# Substitutions in a minibinder against an Oscillospiraceae DUF1934 domain-containing protein

Target sequence: MKEKWIMKLKSIQYEDDEESETLLDTEAEYFIDDNGERVISYEETEATGMEGSETEIHIAPDGTISIIRTGFFQTHLIMKVGKKYFCNYETPFGEFTVGVSARWIHNHLTDDGGTLSMRYLADANTTLLSDSEVSVEIRRISSPDDNETD

Starting minibinder sequence: SEEEMKKIRKRFLNALADIIEELAEALGIDLDLDDDEEVYNFVKGVLAIWKKYNNKDIKDDTEEAKKLRIILKYGQKILKKMWREQNKHSV

Folding the sequences together gives this model.
């Protein structure tokens, strides 16, 4: 039987004079893939504005984080502290190359869930697009309704 | 589907509406903000210009150079807003 998980995601985007915070609480998959990477996978909803898309967060053994969004627009962000990655970023108005730089990554994930957080910058040719902080909690769902079998 | 893509495009155009209106006013152009196809093509054109010139230092005094600097400024604003909109409830 496939395990059920819930993800609580907080996203903070910093702009000069203000911060914007959003919260997402959704079902997710949480597993280790064939390459030994830990994966959090969830579907985007109408509430996120990207319904029909799927987002995967990959955590490699060396600490590299990949954020892969598929569906109408393909996104593949890669980040690791101390290195800048140039990533392809699809939008409704075209495709762009963005540089992604992690300021910090705090990984406290285990096989039983836990937390992952990161602060990263996205830029296009030295023009800052965003300064984002993302905090993820993943936990196993306990379901009392499973006791009503038969 | 093409219908789902049109809905997504419209959502982004609505999120960019204030920036688009300011840019049209700054350029002194008459843009029909109720014509989604016209607005979409305008945004694509702005971003194409940004993509080509954003790494260049444009200091000429000509009216064309002044308009180009305005387009580059607003192209940056559009990219920032678009990024935020795509990621506001997700990573």
């Amino acid at each position: 039987m496939k395990e059920k998980w819930i993800m609580k995601l907080k996203s903070i985007q910093y702009e000069d004079d203000e911060e914007s915070e959003t919260l997402l609480d959704t079902e997710a998959e949480y597993f280790i893939d064939d390459n030994g990477e830990r994966v959090i996978s969830y579907e985007e909803t109408e509430a996120t504005g990207m319904e029909g898309s799927e987002t995967e967060i990959h955590i490699a053994p060396d600490g590299t984080i990949s954020i892969i969004r598929t569906g109408f627009f393909q996104t593949h962000l890669i980040m690791k502290v101390g290195k800048k990655y140039f990533c392809n970023y699809e939008t409704p108005f075209g495709e762009f190359t963005v540089g992604v730089s992690a300021r910090w990554i705090h990984n406290h994930l285990t096989d039983d869930g836990g937390t992952l957080s990161m602060r990263y910058l996205a830029d296009a040719n030295t023009t800052l697009l965003s300064d984002s902080e993302v905090s993820v909690e993943i936990r196993r769902i306990s379901s009392p309704d499973d006791n009503e079998t038969d | 589907s093409e219908e789902e893509m049109k809905k997504i495009r419209k959502r982004f155009l609505n999120a960019l509406a204030d920036i688009i209106e300011e840019l049209a006013e700054a350029l002194g152009i008459d843009l029909d903000l109720d014509d989604d196809e016209e607005v979409y093509n305008f945004v694509k054109g702005v971003l194409a210009i940004w993509k080509k010139y954003n790494n260049k230092d444009i200091k000429d005094d000509t009216e064309e150079a002044k308009k180009l600097r305005i387009i580059l400024k607003y192209g940056q604003k559009i990219l920032k807003k678009m990024w935020r909109e795509q990621n506001k409830h997700s990573v």

The site on the DUF1934 domain-containing protein comprised β-strands, bearing target residues such as Tyr89, Phe96 and Leu129, and loops bearing Phe72, Phe73, Pro92 and Phe93. Helix 1 of the 91-residue binder lay against these loops, helix 2 met target Phe93 and Phe96, and helix 3 and the C-terminal tail rested mainly on the strands.

All structures and effects on binding described here were computed rather than measured. Each mutant was compared with the parent sequence, meaning the best design up to that point.

## Helix 3 and the C-terminal tail

The R84I substitution replaced a helix 3 arginine that lay against target Gln13 and formed a salt bridge with target Glu15. Predicted binding was essentially unchanged, and the parent sequence was kept. The isoleucine only grazed target Glu15 and Leu129, while binder Lys80 took up a salt bridge with Glu15, possibly offsetting the loss.

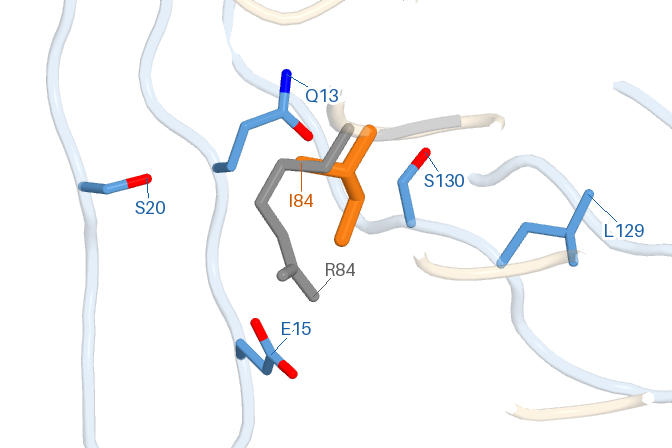
R84I is shown with the old side chain in gray, the new one in orange and target residues, including Gln13, Glu15 and Leu129, in blue. The close-ups each come from a single predicted structure, whose polar contacts are dashed; the text goes by what most predictions agree on, which may be fewer bonds.

R84A reduced the same arginine, the partner of target Gln13 and Glu15, to a methyl side chain. The mutant was neither a better nor a poorer predicted binder and was set aside. Alanine made no persistent target contact and no replacement salt bridge appeared, suggesting that the arginine had contributed little net benefit.

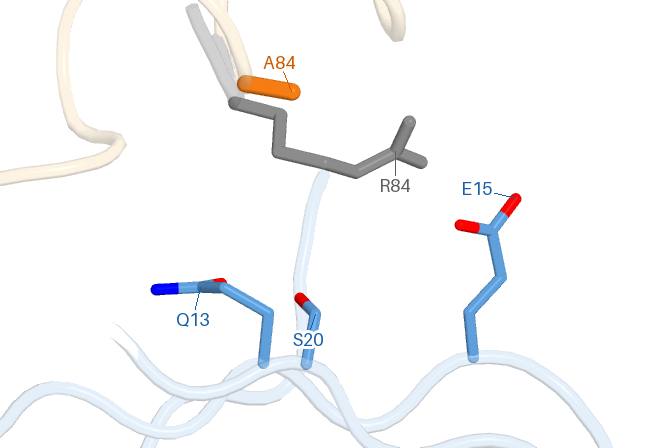
R84A is shown with target Gln13, Glu15 and Ser20.

One helical turn earlier, K80E reversed the charge of a lysine resting on target Leu129. The modelled interaction held steady, and Lys80 was retained. Glutamate also rested on Leu129, so this contact probably relied on the methylene groups common to both residues more than on charge.

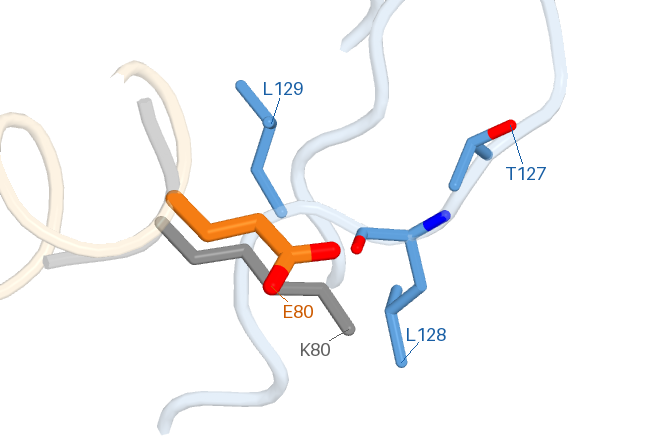
K80E is shown beside target Thr127, Leu128 and Leu129.

In the tail, H89L replaced a histidine that touched target Thr22 and Thr48 and hydrogen-bonded to the backbone of target Ala47. The substitution was computed to be neutral and was not adopted. Leucine kept the threonine contacts and reached target Leu9, while binder Val91 lost contact with target Ile57. The added nonpolar packing may have balanced this loss and that of the hydrogen bond.

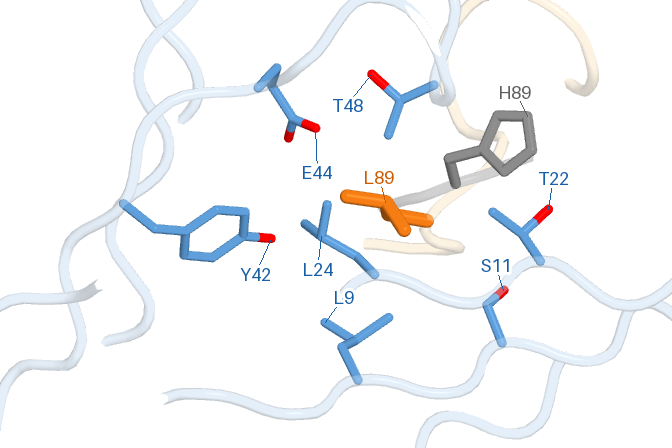
H89L is shown among target residues including Leu9, Thr22 and Thr48.

## Helices 1 and 3 against the target loops and strands

F12K placed lysine in helix 1 where a phenylalanine had contacted target Pro92 and Phe93. This mutant was predicted to bind more tightly and became the parent sequence. Lysine touched the same residues, presumably through its aliphatic stem. Elsewhere, binder Arg9 reached target Pro92, binder Gln76 hydrogen-bonded to target Thr127, and binder Leu79 met target Tyr89, although other contacts lapsed, including that of binder Leu16 with target Phe93. A flexible side chain may have let the helices settle more favorably than the rigid ring had.

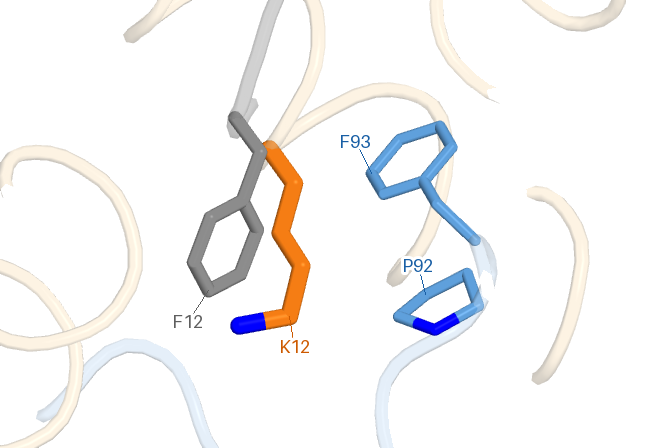
F12K is shown against target Pro92 and Phe93.

In the F12K background, the neighboring binder Arg11 formed a salt bridge with target Glu46, and R11K exchanged it for the other strongly basic residue. There was no appreciable change in predicted binding, so arginine stayed. Lysine made only glancing contact with target Glu46 and Gly49, implying that a firm salt bridge was dispensable here.

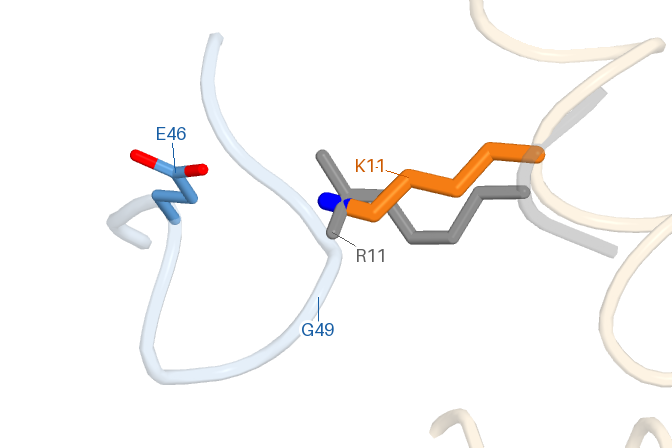
R11K is shown with target Glu46 and Gly49.

W83F altered the helix 3 tryptophan that sat among target Leu77, Tyr89, Val98, Ala122 and Leu129 and hydrogen-bonded to target Ser130. The modelled interaction got weaker, and the mutant was discarded. Phenylalanine preserved most of the packing, and its backbone bonded to target Tyr89, but it neither reached Leu77 nor hydrogen-bonded to Ser130. The pocket appeared to favor the larger indole ring and its NH donor.

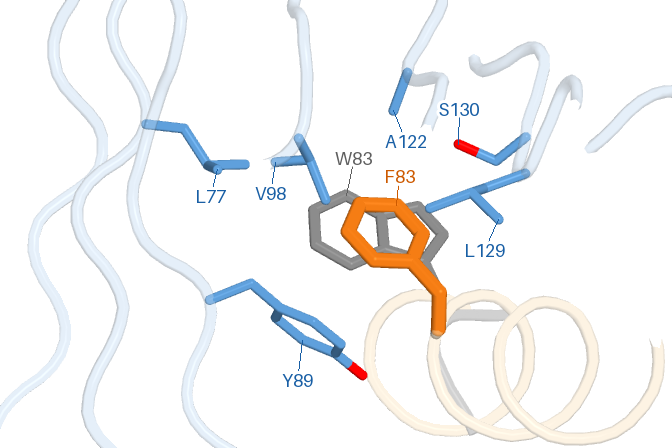
W83F is shown with target Leu77, Tyr89, Val98, Ala122, Leu129 and Ser130.

K7N removed the charge from a helix 1 position that had no persistent contact with the target. Predicted affinity stayed about the same, and the substitution was not carried forward. Asparagine likewise found no partner, consistent with a position outside the interface.

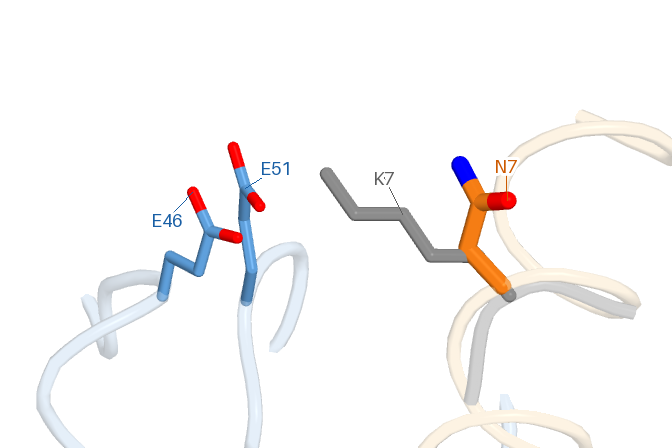
K7N is shown with target Glu46 and Glu51.

R11F put an aromatic ring in place of the binder arginine paired with target Glu46. The result was a poorer predicted binder, and Arg11 was kept. Phenylalanine lay against target Phe73 and Pro92 instead. Because lysine had also given up the salt bridge without penalty, the likelier cause was the bulky ring engaging the target loops and disturbing the seating of helix 1.

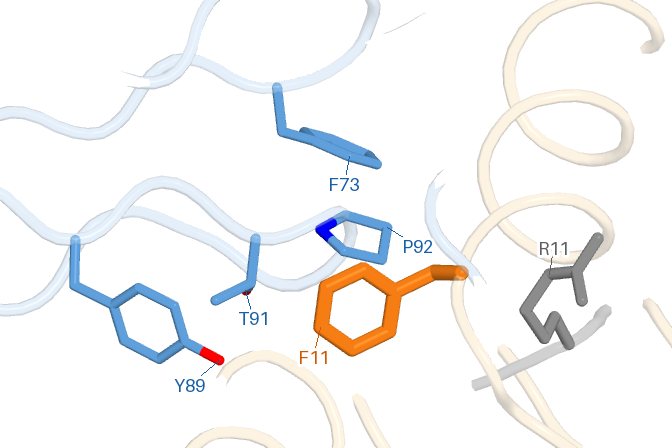
R11F is shown with target Phe73, Tyr89, Thr91 and Pro92, the parent binder being superimposed on the new pose.

Also in helix 1, R9H replaced an arginine that leaned on target Pro92. The substitution was computed to be unfavorable and was dropped. Histidine still touched Pro92, but binder Met5 lost target Phe72 and Phe73, and binder Gln76 lost its hydrogen bond to target Thr127. The shorter, stiffer side chain may have acted indirectly, loosening contacts elsewhere.

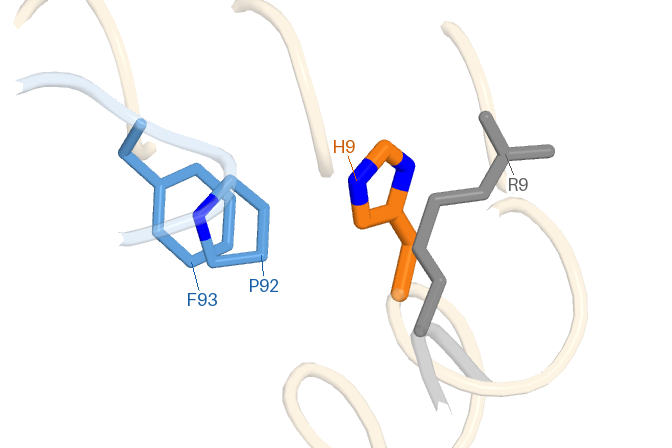
R9H is shown beside target Pro92 and Phe93.

W83L introduced an aliphatic side chain at the helix 3 position where tryptophan spanned the hydrophobic strand residues and bonded to target Ser130. The mutant was predicted to bind more weakly, leaving the parent sequence in place. Leucine reached only target Tyr89 and Leu129, and binder Trp50 and Leu79 lost contact with target Phe96 and Tyr89, respectively. As with phenylalanine, a smaller residue lacking a donor probably left the pocket incompletely satisfied.

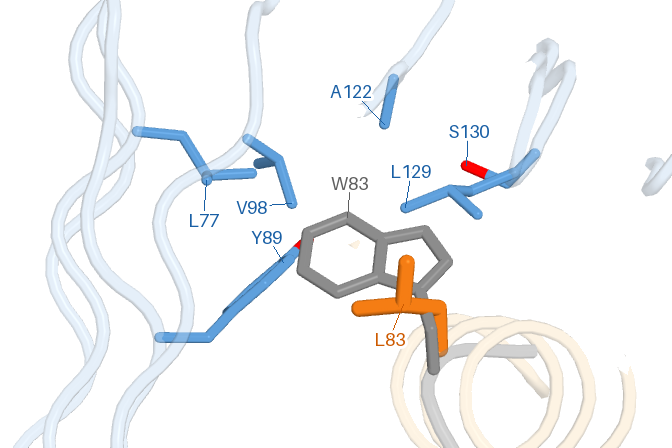
W83L is shown with target Leu77, Tyr89, Val98, Ala122, Leu129 and Ser130.

Q76L replaced a helix 3 glutamine that both touched and hydrogen-bonded to target Thr127. The modelled interaction was of similar strength, and glutamine was retained. Leucine stayed against Thr127 without the hydrogen bond, while binder Lys51 gained contact with target Phe96. The bond was presumably either worth little or offset by small adjustments elsewhere.

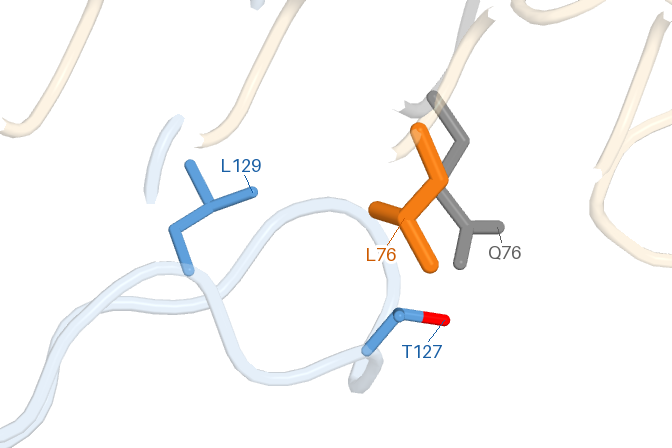
Q76L is shown with target Thr127 and Leu129.

At the end of helix 3, Q86D shortened and charged a glutamine that, in the parent sequence, touched target Met50 and hydrogen-bonded to target Thr75. The modelled interaction got stronger, and Q86D joined F12K in the parent sequence. Aspartate lay against target Tyr89 and hydrogen-bonded to it, and the backbone of binder Met82 also bonded to that tyrosine. Binder Met5 and Val91 gained target Pro92 and Met118, respectively, whereas binder Ser90 lost its bonds to target Tyr42 and Glu44. A short carboxylate side chain is a good acceptor for a tyrosine hydroxyl and may have anchored the helix end.

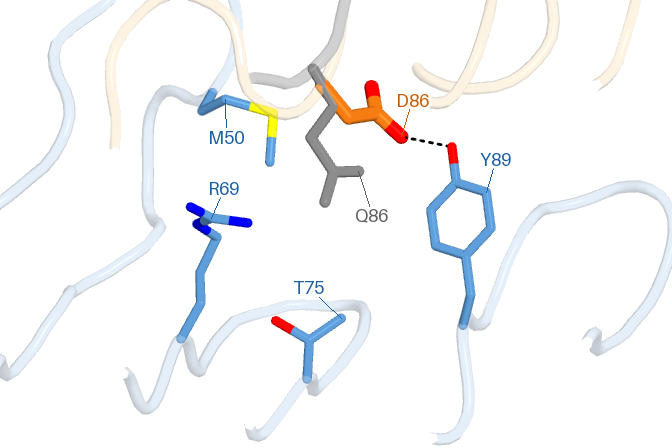
Q86D is shown with target Met50, Arg69, Thr75 and Tyr89.

## The chain ends and the loop after helix 2

Near the binder's N-terminus, E4Q neutralized a glutamate lying against target Phe72. The computed effect was negligible, and Glu4 remained. Glutamine, which has nearly the same shape, made the same contact, suggesting that the charge mattered little.

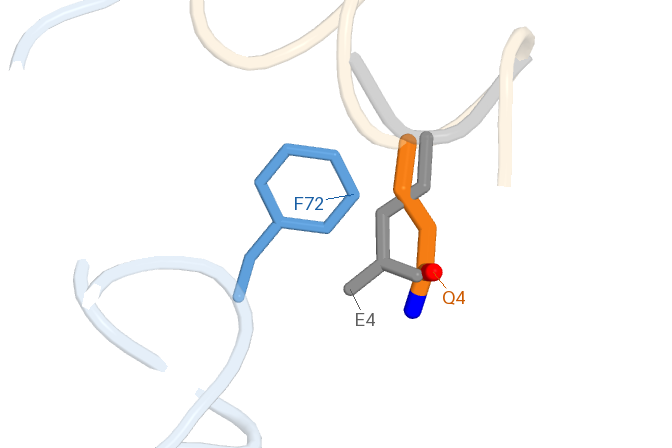
E4Q is shown beside target Phe72.

K88E reversed the charge of a tail residue whose backbone hydrogen-bonded to target Ser11 and Thr22. The mutant was predicted to bind about as well as the parent sequence and was not adopted. The binder nevertheless moved on the target, and the glutamate touched target Gln13 and hydrogen-bonded to target Tyr120, Ser130 and Ser132. Meanwhile, binder Glu4 and Met5 left target Phe72, and Met5 also left target Phe73. Gains at the tail may have been cancelled by these losses in helix 1.

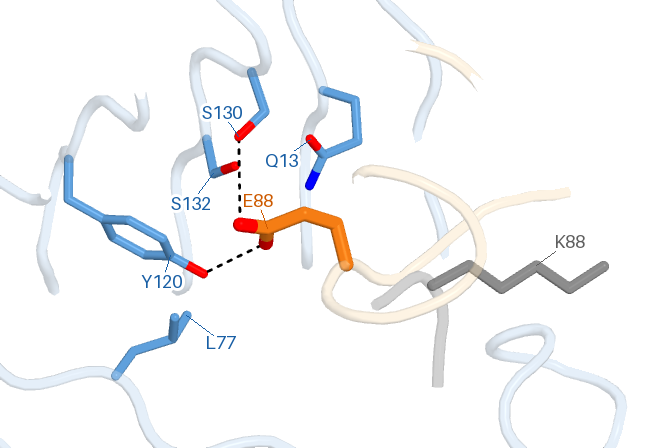
K88E is shown with target Gln13, Tyr120, Ser130 and Ser132, the parent binder being superimposed on the new pose.

In the loop after helix 2, N55D replaced an asparagine that only brushed target Asn125. Predicted binding hardly moved, and the parent sequence stood. Aspartate made equally marginal contact, probably too little for its charge to matter.

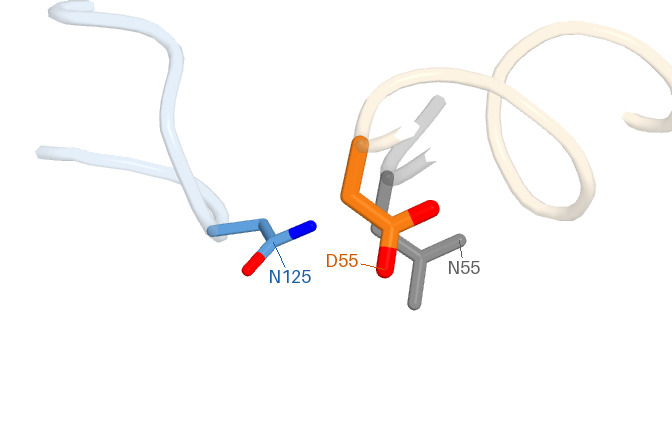
N55D is shown near target Asn125.

## Contacts around target Phe93 and Phe96

L13Y enlarged a helix 1 leucine that rested on target Phe93. Binding was predicted to be weaker, so leucine was kept. Tyrosine maintained the contact, but binder Arg9 lost target Phe93 and binder Met5 lost target Pro92. The larger ring may have crowded its helix neighbors away from the loop.

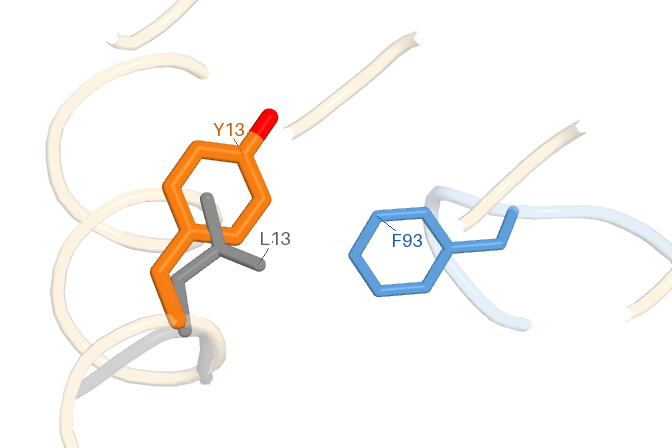
L13Y is shown against target Phe93.

L79A truncated a helix 3 leucine that bridged target Tyr89, Phe96 and Leu129. This was computed to be unfavorable and was not carried forward. Alanine retained only a faint contact with Leu129. Binder Trp50 gained contacts with target Asn125 and Thr127, but these apparently could not compensate for the lost hydrophobic packing.

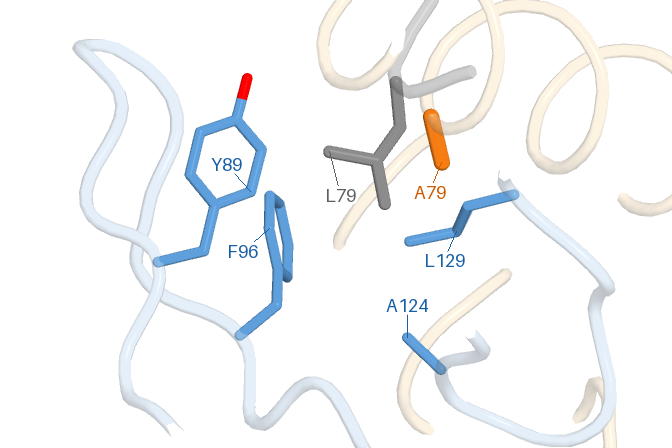
L79A is shown with target Tyr89, Phe96, Ala124 and Leu129.

## The whole interface

The best design carried F12K and Q86D. It was a far better predicted binder than the starting design, and its interface was modelled with confidence.

Final minibinder sequence: SEEEMKKIRKRKLNALADIIEELAEALGIDLDLDDDEEVYNFVKGVLAIWKKYNNKDIKDDTEEAKKLRIILKYGQKILKKMWREDNKHSV

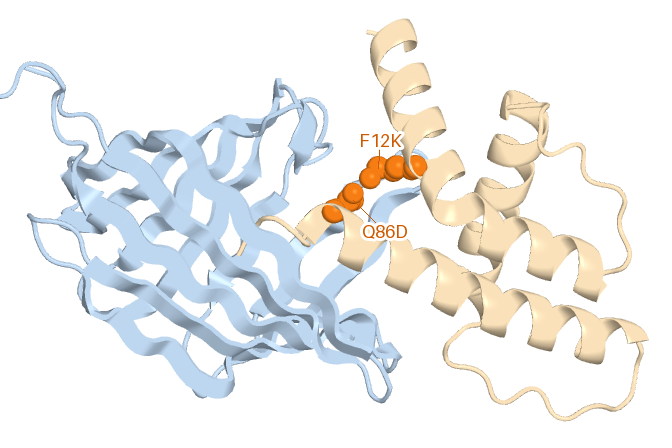
The final complex is shown with the target in pale blue, the binder in pale orange and the side chains of F12K and Q86D as orange spheres.

On the target strands, the predictions favored substantial hydrophobic side chains from helix 3: tryptophan at binder position 83, filling the pocket and bonding to target Ser130, and leucine at position 79. At position 86 they favored aspartate, a short acceptor for target Tyr89. Around target Pro92 and Phe93, they favored flexible or aliphatic helix 1 residues, namely Arg9, Lys12 and Leu13, with arginine or lysine at position 11. The features to avoid were smaller side chains at binder positions 79 and 83 and the aromatic rings examined at positions 9, 11, 12 and 13.

Binder positions 4, 7, 55, 76, 80, 84, 88 and 89 tolerated the substitutions tried, with no clear predicted gain. Other binder residues supported the modelled interface but were not varied: Met5 and Ile8 on target Phe72 and Phe73; Tyr40, Val43, Leu47, Trp50, Lys51 and Met82 around target Phe93 and Phe96; and Val91 among target Ile57, Ile67, Met118 and Val134. Their contacts suggested a need for nonpolar packing at these sites, although the preferred side chains remained untested.